Fitting a nanobody to a molybdate transport regulator

An aspartate sits in a loop between a proline and a phenylalanine, offering a negative charge and a stretch of backbone to any nearby binder. That loop and a neighboring helix form most of the site explored here, on a molybdate transport system regulatory protein from Hyphomicrobiales.

The target sequence: MRALPDRATVRFMPSKLNKAGIRLRVFLDPDFAIGPGKAEILEGIRETGSIAAAGRRMNMSYKRAWLLVDTMNARFQQPLVETSRGGRSQGGARLTETGEQVLAHYRRMEVKAAEAVEEEMREMRALLRDMSEQK

The starting nanobody: QVQLVESGGGLVQAGGSLRLSCTASGRNAGGYPYAWFRQAPGKEREFLATVGPSGAFRYYMDSVKGRFTISRDKGKNTVYLQMDSLKPEDTAVYYCTALSDFSDEWQYWGQGTQVTVSS

Predicted starting complex, target first:
Amino acid sequence: MRALPDRATVRFMPSKLNKAGIRLRVFLDPDFAIGPGKAEILEGIRETGSIAAAGRRMNMSYKRAWLLVDTMNARFQQPLVETSRGGRSQGGARLTETGEQVLAHYRRMEVKAAEAVEEEMREMRALLRDMSEQK
Amino acid sequence: QVQLVESGGGLVQAGGSLRLSCTASGRNAGGYPYAWFRQAPGKEREFLATVGPSGAFRYYMDSVKGRFTISRDKGKNTVYLQMDSLKPEDTAVYYCTALSDFSDEWQYWGQGTQVTVSS
Repeated sequence: MRALPDRATVRFMPSKLNKAGIRLRVFLDPDFAIGPGKAEILEGIRETGSIAAAGRRMNMSYKRAWLLVDTMNARFQQPLVETSRGGRSQGGARLTETGEQVLAHYRRMEVKAAEAVEEEMREMRALLRDMSEQK
Repeated sequence: QVQLVESGGGLVQAGGSLRLSCTASGRNAGGYPYAWFRQAPGKEREFLATVGPSGAFRYYMDSVKGRFTISRDKGKNTVYLQMDSLKPEDTAVYYCTALSDFSDEWQYWGQGTQVTVSS
């Protein structure tokens, strides 16, 4: 049996498939990783222009969101997120070129990993218990 | 993997000031966010303030905002808590801590330094 997994319509993956699939934590250093949380906050900043708003979308406190961004900015040669400050600038945030590159690499890794283990995922799901007995 | 040592505690009269220091050592200690907590006898540890690795982001609980200032020395892996306008209610053991990147928890703790504020 082949061919069915390679049909474009059958393999179309909505944006929410990754929430039920695998989750990657990429250790770039023994004490520093990029995982779903860091990737999600980078996307949220790109979409909302605000660190606080990106954090709220994830149910992350203002404090935690800023610490996360500040940590990422400190760990790369160039910051991933820049904020607009100064006398006449409104507050806001955006991804730098480095931030876009990091996010793009991480998302590409997710796609590649999901494709690579597709069969194992199907087989493991077939072993799951029916949750209709839930209490 | 980060070791933390607090210092600078002591006895001070109400209205006085004290500066606590926390020296961090270990691999990439400069890349961690740090915070100060305190614990009074019979109470749970209370978060006070945090500073990001760059030193640019700082956050304070309302109970200490305006009286306490957290800062860090980028080159020395040292975090400070300047405490002004001290009150007897500030009497506690003060702890320095670092936030673990992948546990999202305050995972590394110093042994604490006692601060006693007399009336």

All structures are computed, and every effect on binding is an estimate that no experiment has tested. Numbering is sequential along each chain and follows no antibody scheme. Each round modifies the reference, meaning the best design so far, and is compared with it.

Q: What happens with Gly31→Asn in the nanobody's CDR1 loop and Trp106→Arg in CDR3?

A: Predicted affinity falls sharply. Gly31 only grazes target Thr71 and Arg75, and Trp106 brushes target Leu67. The variant cannot be placed reliably on the target, and those faint contacts do not reveal which substitution is responsible.

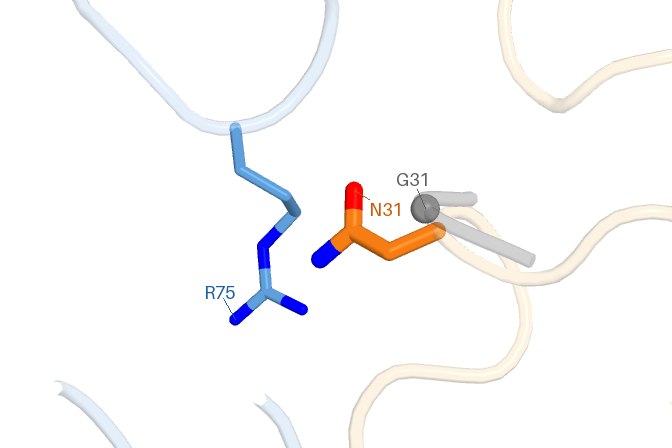
Gly31→Asn beside target Arg75, with the old residue in gray, the new in orange and the target in blue. The close-ups each come from a single predicted structure, whose polar contacts are dashed; only those that persist from model to model count as bonds in the text.

Q: What about Tyr32→Leu in CDR1 with Phe102→Val in CDR3?

A: The pair is expected to hurt. Leucine cannot replace the tyrosine's hydrogen bond to target Asp31, and as the nanobody shifts, its Asn28 loses a bond to the same residue. Val102 stays against target Phe27 and Asp31 and adds Phe32 and Arg25, so the lost bonds seem the likelier cause.

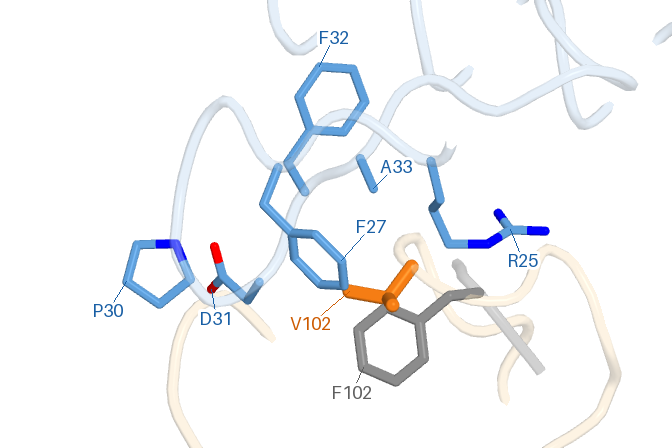
Phe102→Val among target Arg25, Phe27, Asp31 and Phe32.

Q: How does Pro33→Ile in CDR1 fare with Phe57→Trp in CDR2?

A: It brings a large predicted loss. In the reference, Pro33 rests on target Leu67, while Phe57 nestles among target Tyr62, Lys63, Trp66 and Leu67. Larger side chains may crowd this helix, though the variant yields no trustworthy arrangement to inspect.

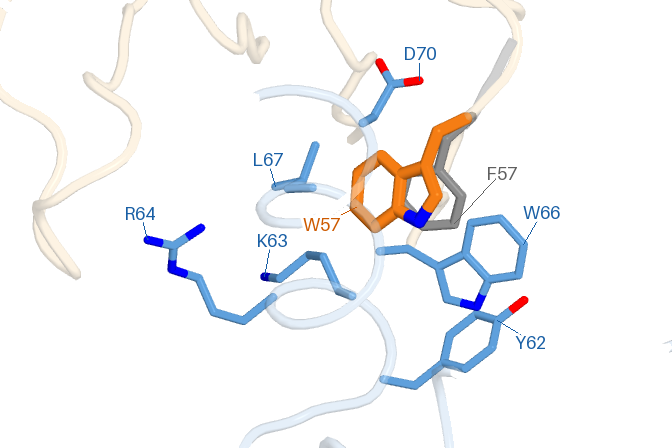
Phe57→Trp laid onto the earlier design's pose, near target Tyr62, Lys63, Trp66 and Leu67.

Q: And Phe57→Met alone?

A: Predicted binding is much weaker, and the complex again has no dependable geometry. Methionine is hydrophobic too, but flexible, which suggests that the patch around target Trp66 favors the shape of a flat phenyl ring.

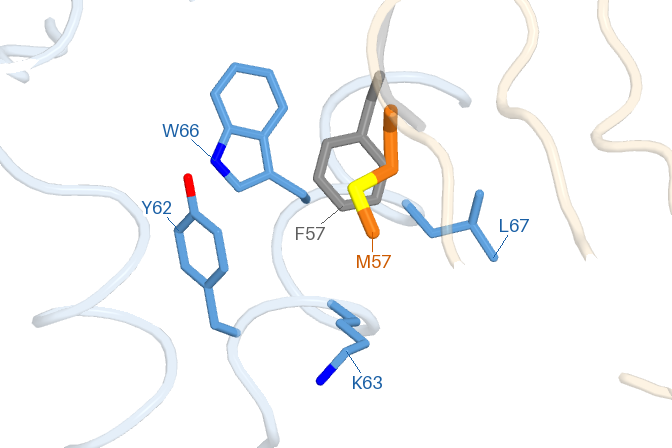
Phe57→Met with target Tyr62, Lys63, Trp66 and Leu67.

Q: What comes of Gly31→Leu in CDR1 and Asp101→Gly in CDR3?

A: Predicted affinity rises sharply, and this design becomes the reference. Leu31 leans on target Arg75, which glycine scarcely reached. Position 101 gives up its salt bridge to target Lys38, but its backbone hydrogen-bonds to that lysine and to target Ala33. The nanobody's Asp104 takes over the bridge, leaving its old one with target Arg64. Added packing and a more pliable CDR3 may both contribute, and this round cannot separate them.

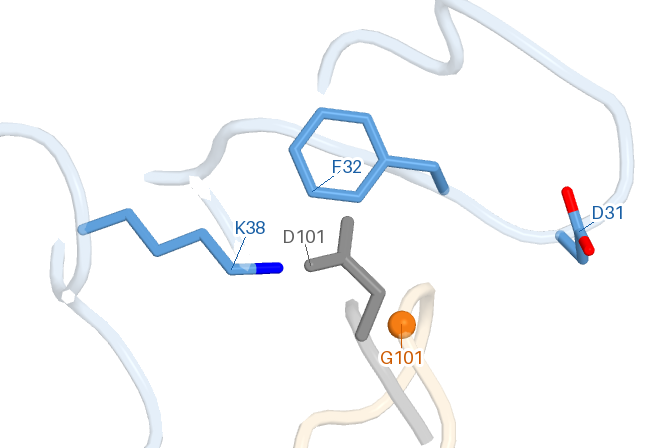
Asp101→Gly near target Asp31, Phe32 and Lys38, with the old binder laid onto the new pose.

Q: What do Tyr59→Pro in CDR2 and Leu99→Ile in CDR3 do?

A: The variant is expected to be a weaker binder. Proline keeps the tyrosine's contact with target Lys63 but loses Tyr62, and nanobody Phe57 parts from target Leu67. Position 99 hardly meets the target either way, so looser packing by CDR2 is a plausible cause.

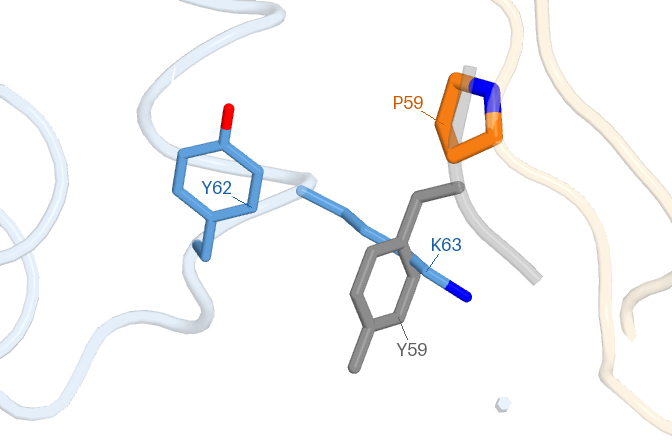
Tyr59→Pro next to target Tyr62 and Lys63.

Q: What is the effect of Ser103→Thr in CDR3?

A: Predicted binding is about the same, so serine stays. It only skims target Arg25, and threonine finds no lasting partner, apparently leaving its extra methyl group little to do.

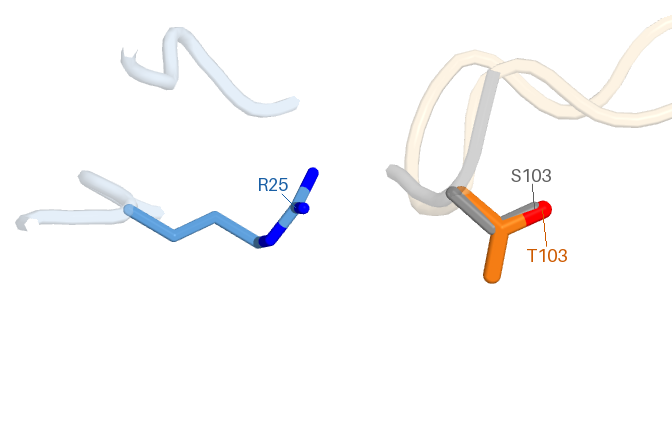
Ser103→Thr near target Arg25.

Q: How about Phe102→Ser in CDR3?

A: This is expected to help, and it joins the reference. Serine preserves the contact with target Phe27 and the backbone bond to Arg25, while adding side-chain and backbone hydrogen bonds to target Asp31. The nanobody's Ser100 and Gly101 also bond to that aspartate, although its Arg27 loses a salt bridge there. A small polar residue probably lets the two loops lie closer together.

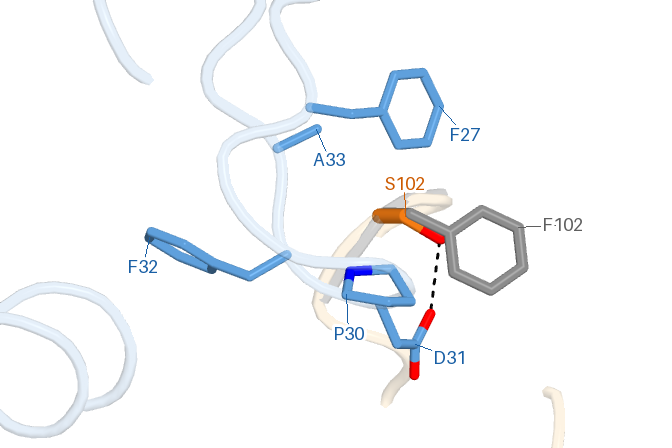
Phe102→Ser among target Phe27, Asp31 and Phe32.

Q: What follows from Ser102→Val together with Ser103→Thr?

A: Predicted affinity holds level, and neither is kept. Valine gives up serine's bonds to target Asp31 but touches Phe32, while nanobody Arg27 and Asn28 engage the aspartate instead. With Thr103 merely brushing target Arg64, this looks like an even trade.

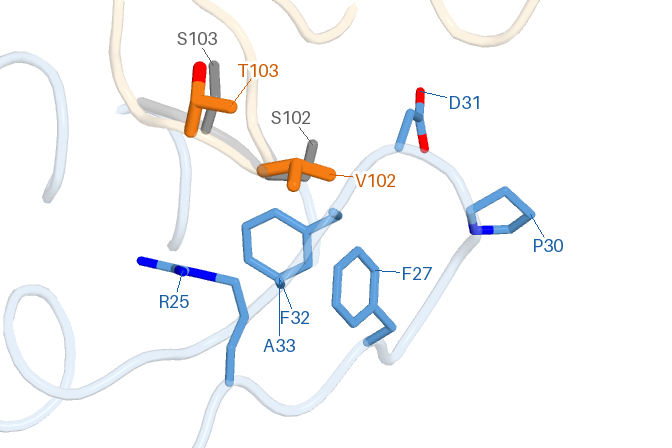
Ser102→Val and Ser103→Thr with target Arg25, Phe27, Asp31 and Phe32.

Q: How do Pro53→Tyr in CDR2 and Leu99→Tyr in CDR3 fare?

A: There is little predicted change, and the reference stands. Proline lies against target Asp70 and Ala74, whereas Tyr53 makes a backbone bond to Asp70 and covers Asn73 and Ala74. Tyr99 bonds to target Arg64 and meets Leu67. The nanobody's Leu31 and Thr50 lose some helix contacts, which may cancel these additions.

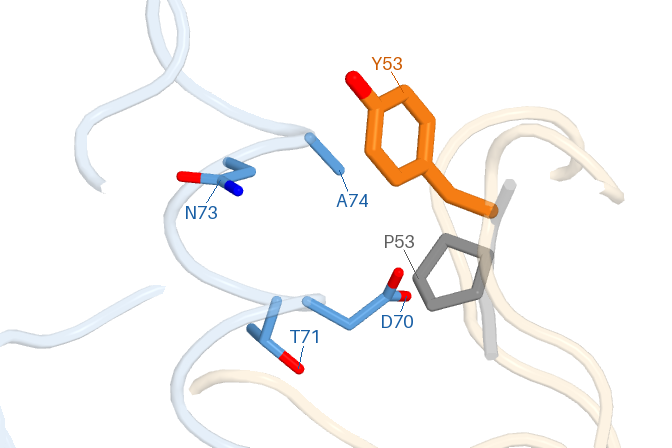
Pro53→Tyr beside target Asp70, Thr71, Asn73 and Ala74.

Q: What about Leu31→Asp in CDR1 with Pro53→Ile?

A: The pair is predicted to be neutral and is set aside. The nanobody's new aspartate hardly reaches target Arg75 despite their opposite charges, and leucine's packing there is gone. Ile53 keeps proline's contacts and adds a backbone bond to target Asp70, perhaps compensating.

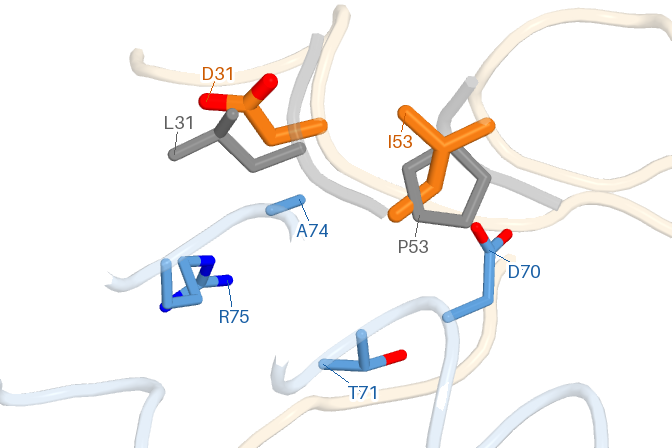
Pro53→Ile and Leu31→Asp along target Asp70, Thr71, Ala74 and Arg75.

Q: What happens with Tyr34→Val in CDR1 and Ser102→Val?

A: Predicted binding scarcely moves, so the reference is unchanged. Neither residue at position 34 holds a contact with the target. Val102 again exchanges hydrogen bonds for nonpolar contact with target Phe32, this time losing the bond to target Arg25 as well.

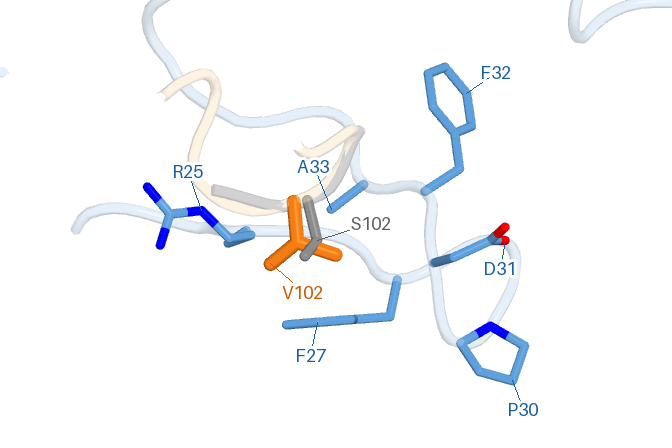
Ser102→Val near target Arg25, Phe27, Asp31 and Phe32.

Q: And Ser100→Tyr with Ser102→Tyr, both in CDR3?

A: Together they are expected to hurt badly. Both serines' hydrogen bonds to target Asp31 vanish, leaving Tyr100 resting against that residue and Tyr102 against target Phe27. Between them, nanobody Gly101 loses its backbone pairing with target Asp31 and Ala33. Two bulky rings plausibly pry the loops apart.

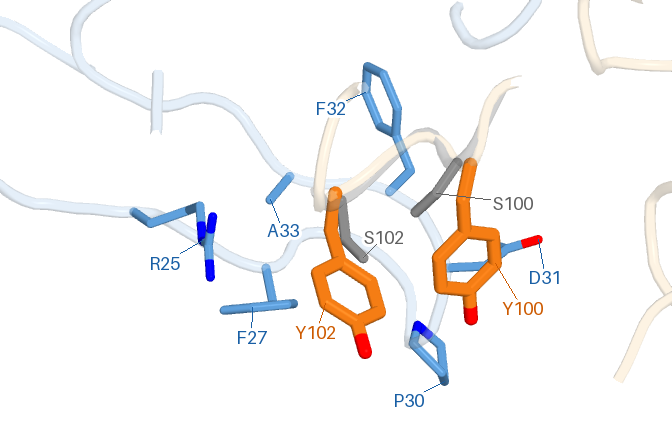
Ser100→Tyr and Ser102→Tyr with target Phe27, Asp31 and Ala33.

Q: What does Gly101→Arg do in CDR3?

A: Predicted affinity is essentially unchanged, and glycine stays. Arginine retains the backbone bonds to target Ala33 and Lys38, swaps the one to Asp31 for a salt bridge, and reaches Phe32 and Thr71. Its positive charge also approaches target Arg75, and CDR1 loses some contacts, which may offset the benefit.

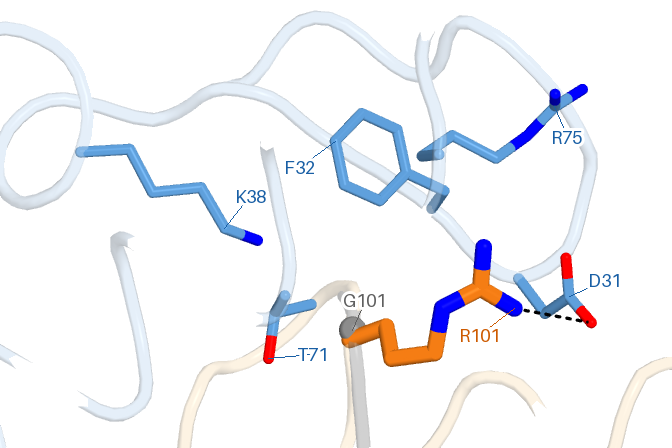
Gly101→Arg among target Asp31, Phe32, Lys38, Thr71 and Arg75.

Q: What comes of Gly52→Asp in CDR2?

A: The predicted loss is large. Glycine sits just within reach of target Leu67 and Asp70, so aspartate would probably force a charge beside both a hydrophobic residue and another acid. No reliable placement emerges to confirm this.

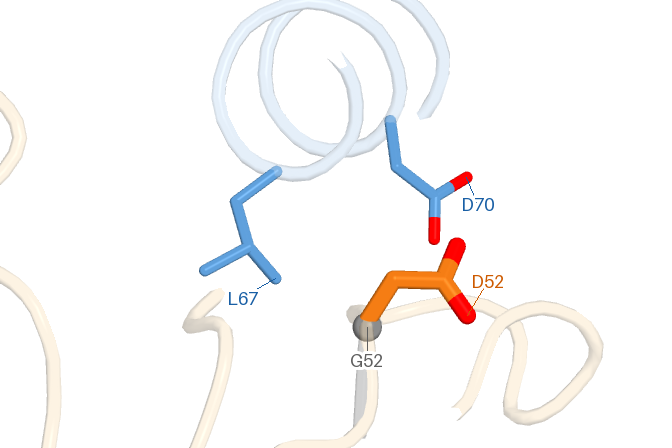
Gly52→Asp laid onto the earlier design's pose, beside target Leu67 and Asp70.

Q: How does Gly101→Asn fare?

A: It is expected to bind about as well, and is not adopted. Like arginine, asparagine loses the backbone bond to target Asp31, keeps those to Ala33 and Lys38, and touches Phe32 and Thr71. That shared backbone anchoring may be why such different residues are tolerated.

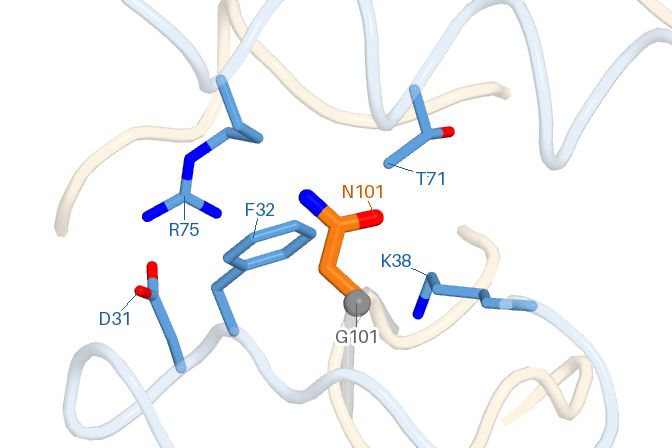
Gly101→Asn with target Asp31, Phe32, Lys38 and Thr71.

Q: What is the effect of Leu99→Phe in CDR3?

A: Predicted binding stays level, and leucine remains. The ring settles against target Leu67 and Leu68, which leucine only grazed. However, nanobody Leu31, Thr50 and Phe57 each lose a helix contact, so the packing seems simply to be redistributed.

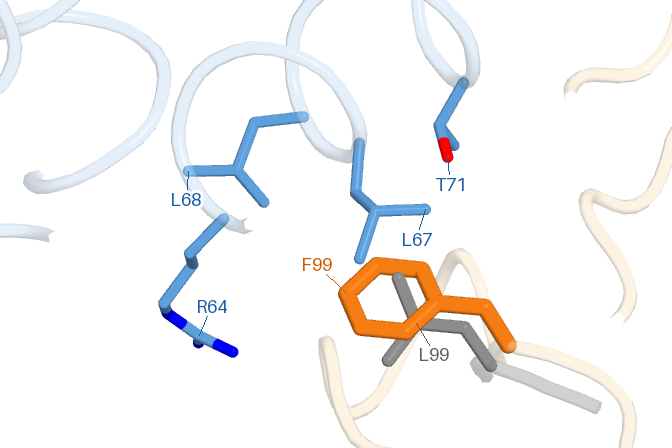
Leu99→Phe near target Arg64, Leu67, Leu68 and Thr71.

The best design overall carries Gly31→Leu, Asp101→Gly and Phe102→Ser, and is expected to be a much stronger binder than the starting nanobody.

Its sequence: QVQLVESGGGLVQAGGSLRLSCTASGRNAGLYPYAWFRQAPGKEREFLATVGPSGAFRYYMDSVKGRFTISRDKGKNTVYLQMDSLKPEDTAVYYCTALSGSSDEWQYWGQGTQVTVSS

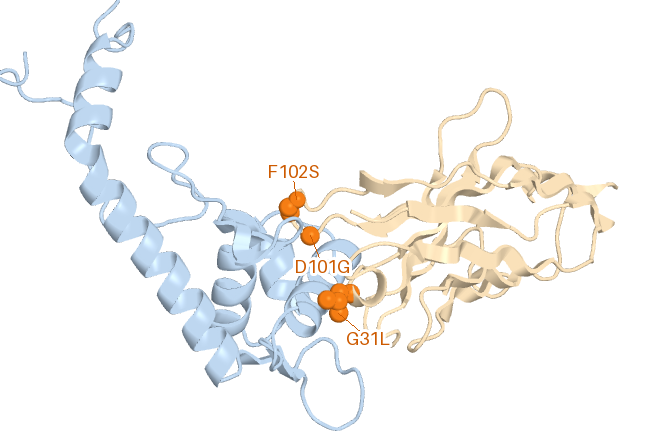
The whole final complex, with the target in pale blue, the nanobody in pale orange and side chains that differ from the start as orange spheres.

At the target's loop, the predictions favor a CDR3 that lies close enough to bond through its backbone. Nanobody Ser100, Gly101 and Ser102 together engage target Arg25, Asp31, Ala33 and Lys38. Position 101 also accepts asparagine or arginine, and 102 does best with a small residue, serine or valine. Around them, nanobody Tyr32 and Tyr108 hydrogen-bond to target Asp31, while Arg27 and Asp104 supply opposite charges for target Asp29 and Lys38.

Along the target's helix, the predictions favor phenylalanine at nanobody position 57 and glycine at 52, with supporting contacts from Leu31, Pro33, Phe47, Thr50, Tyr59 and Trp106, none of which is tested alone. Positions 53, 99 and 103 appear tolerant. The clearest things to avoid are methionine at 57, aspartate at 52 and paired tyrosines at 100 and 102. Extra contacts from a larger side chain also deserve caution, since here they often come at the expense of existing ones and bring no predicted gain.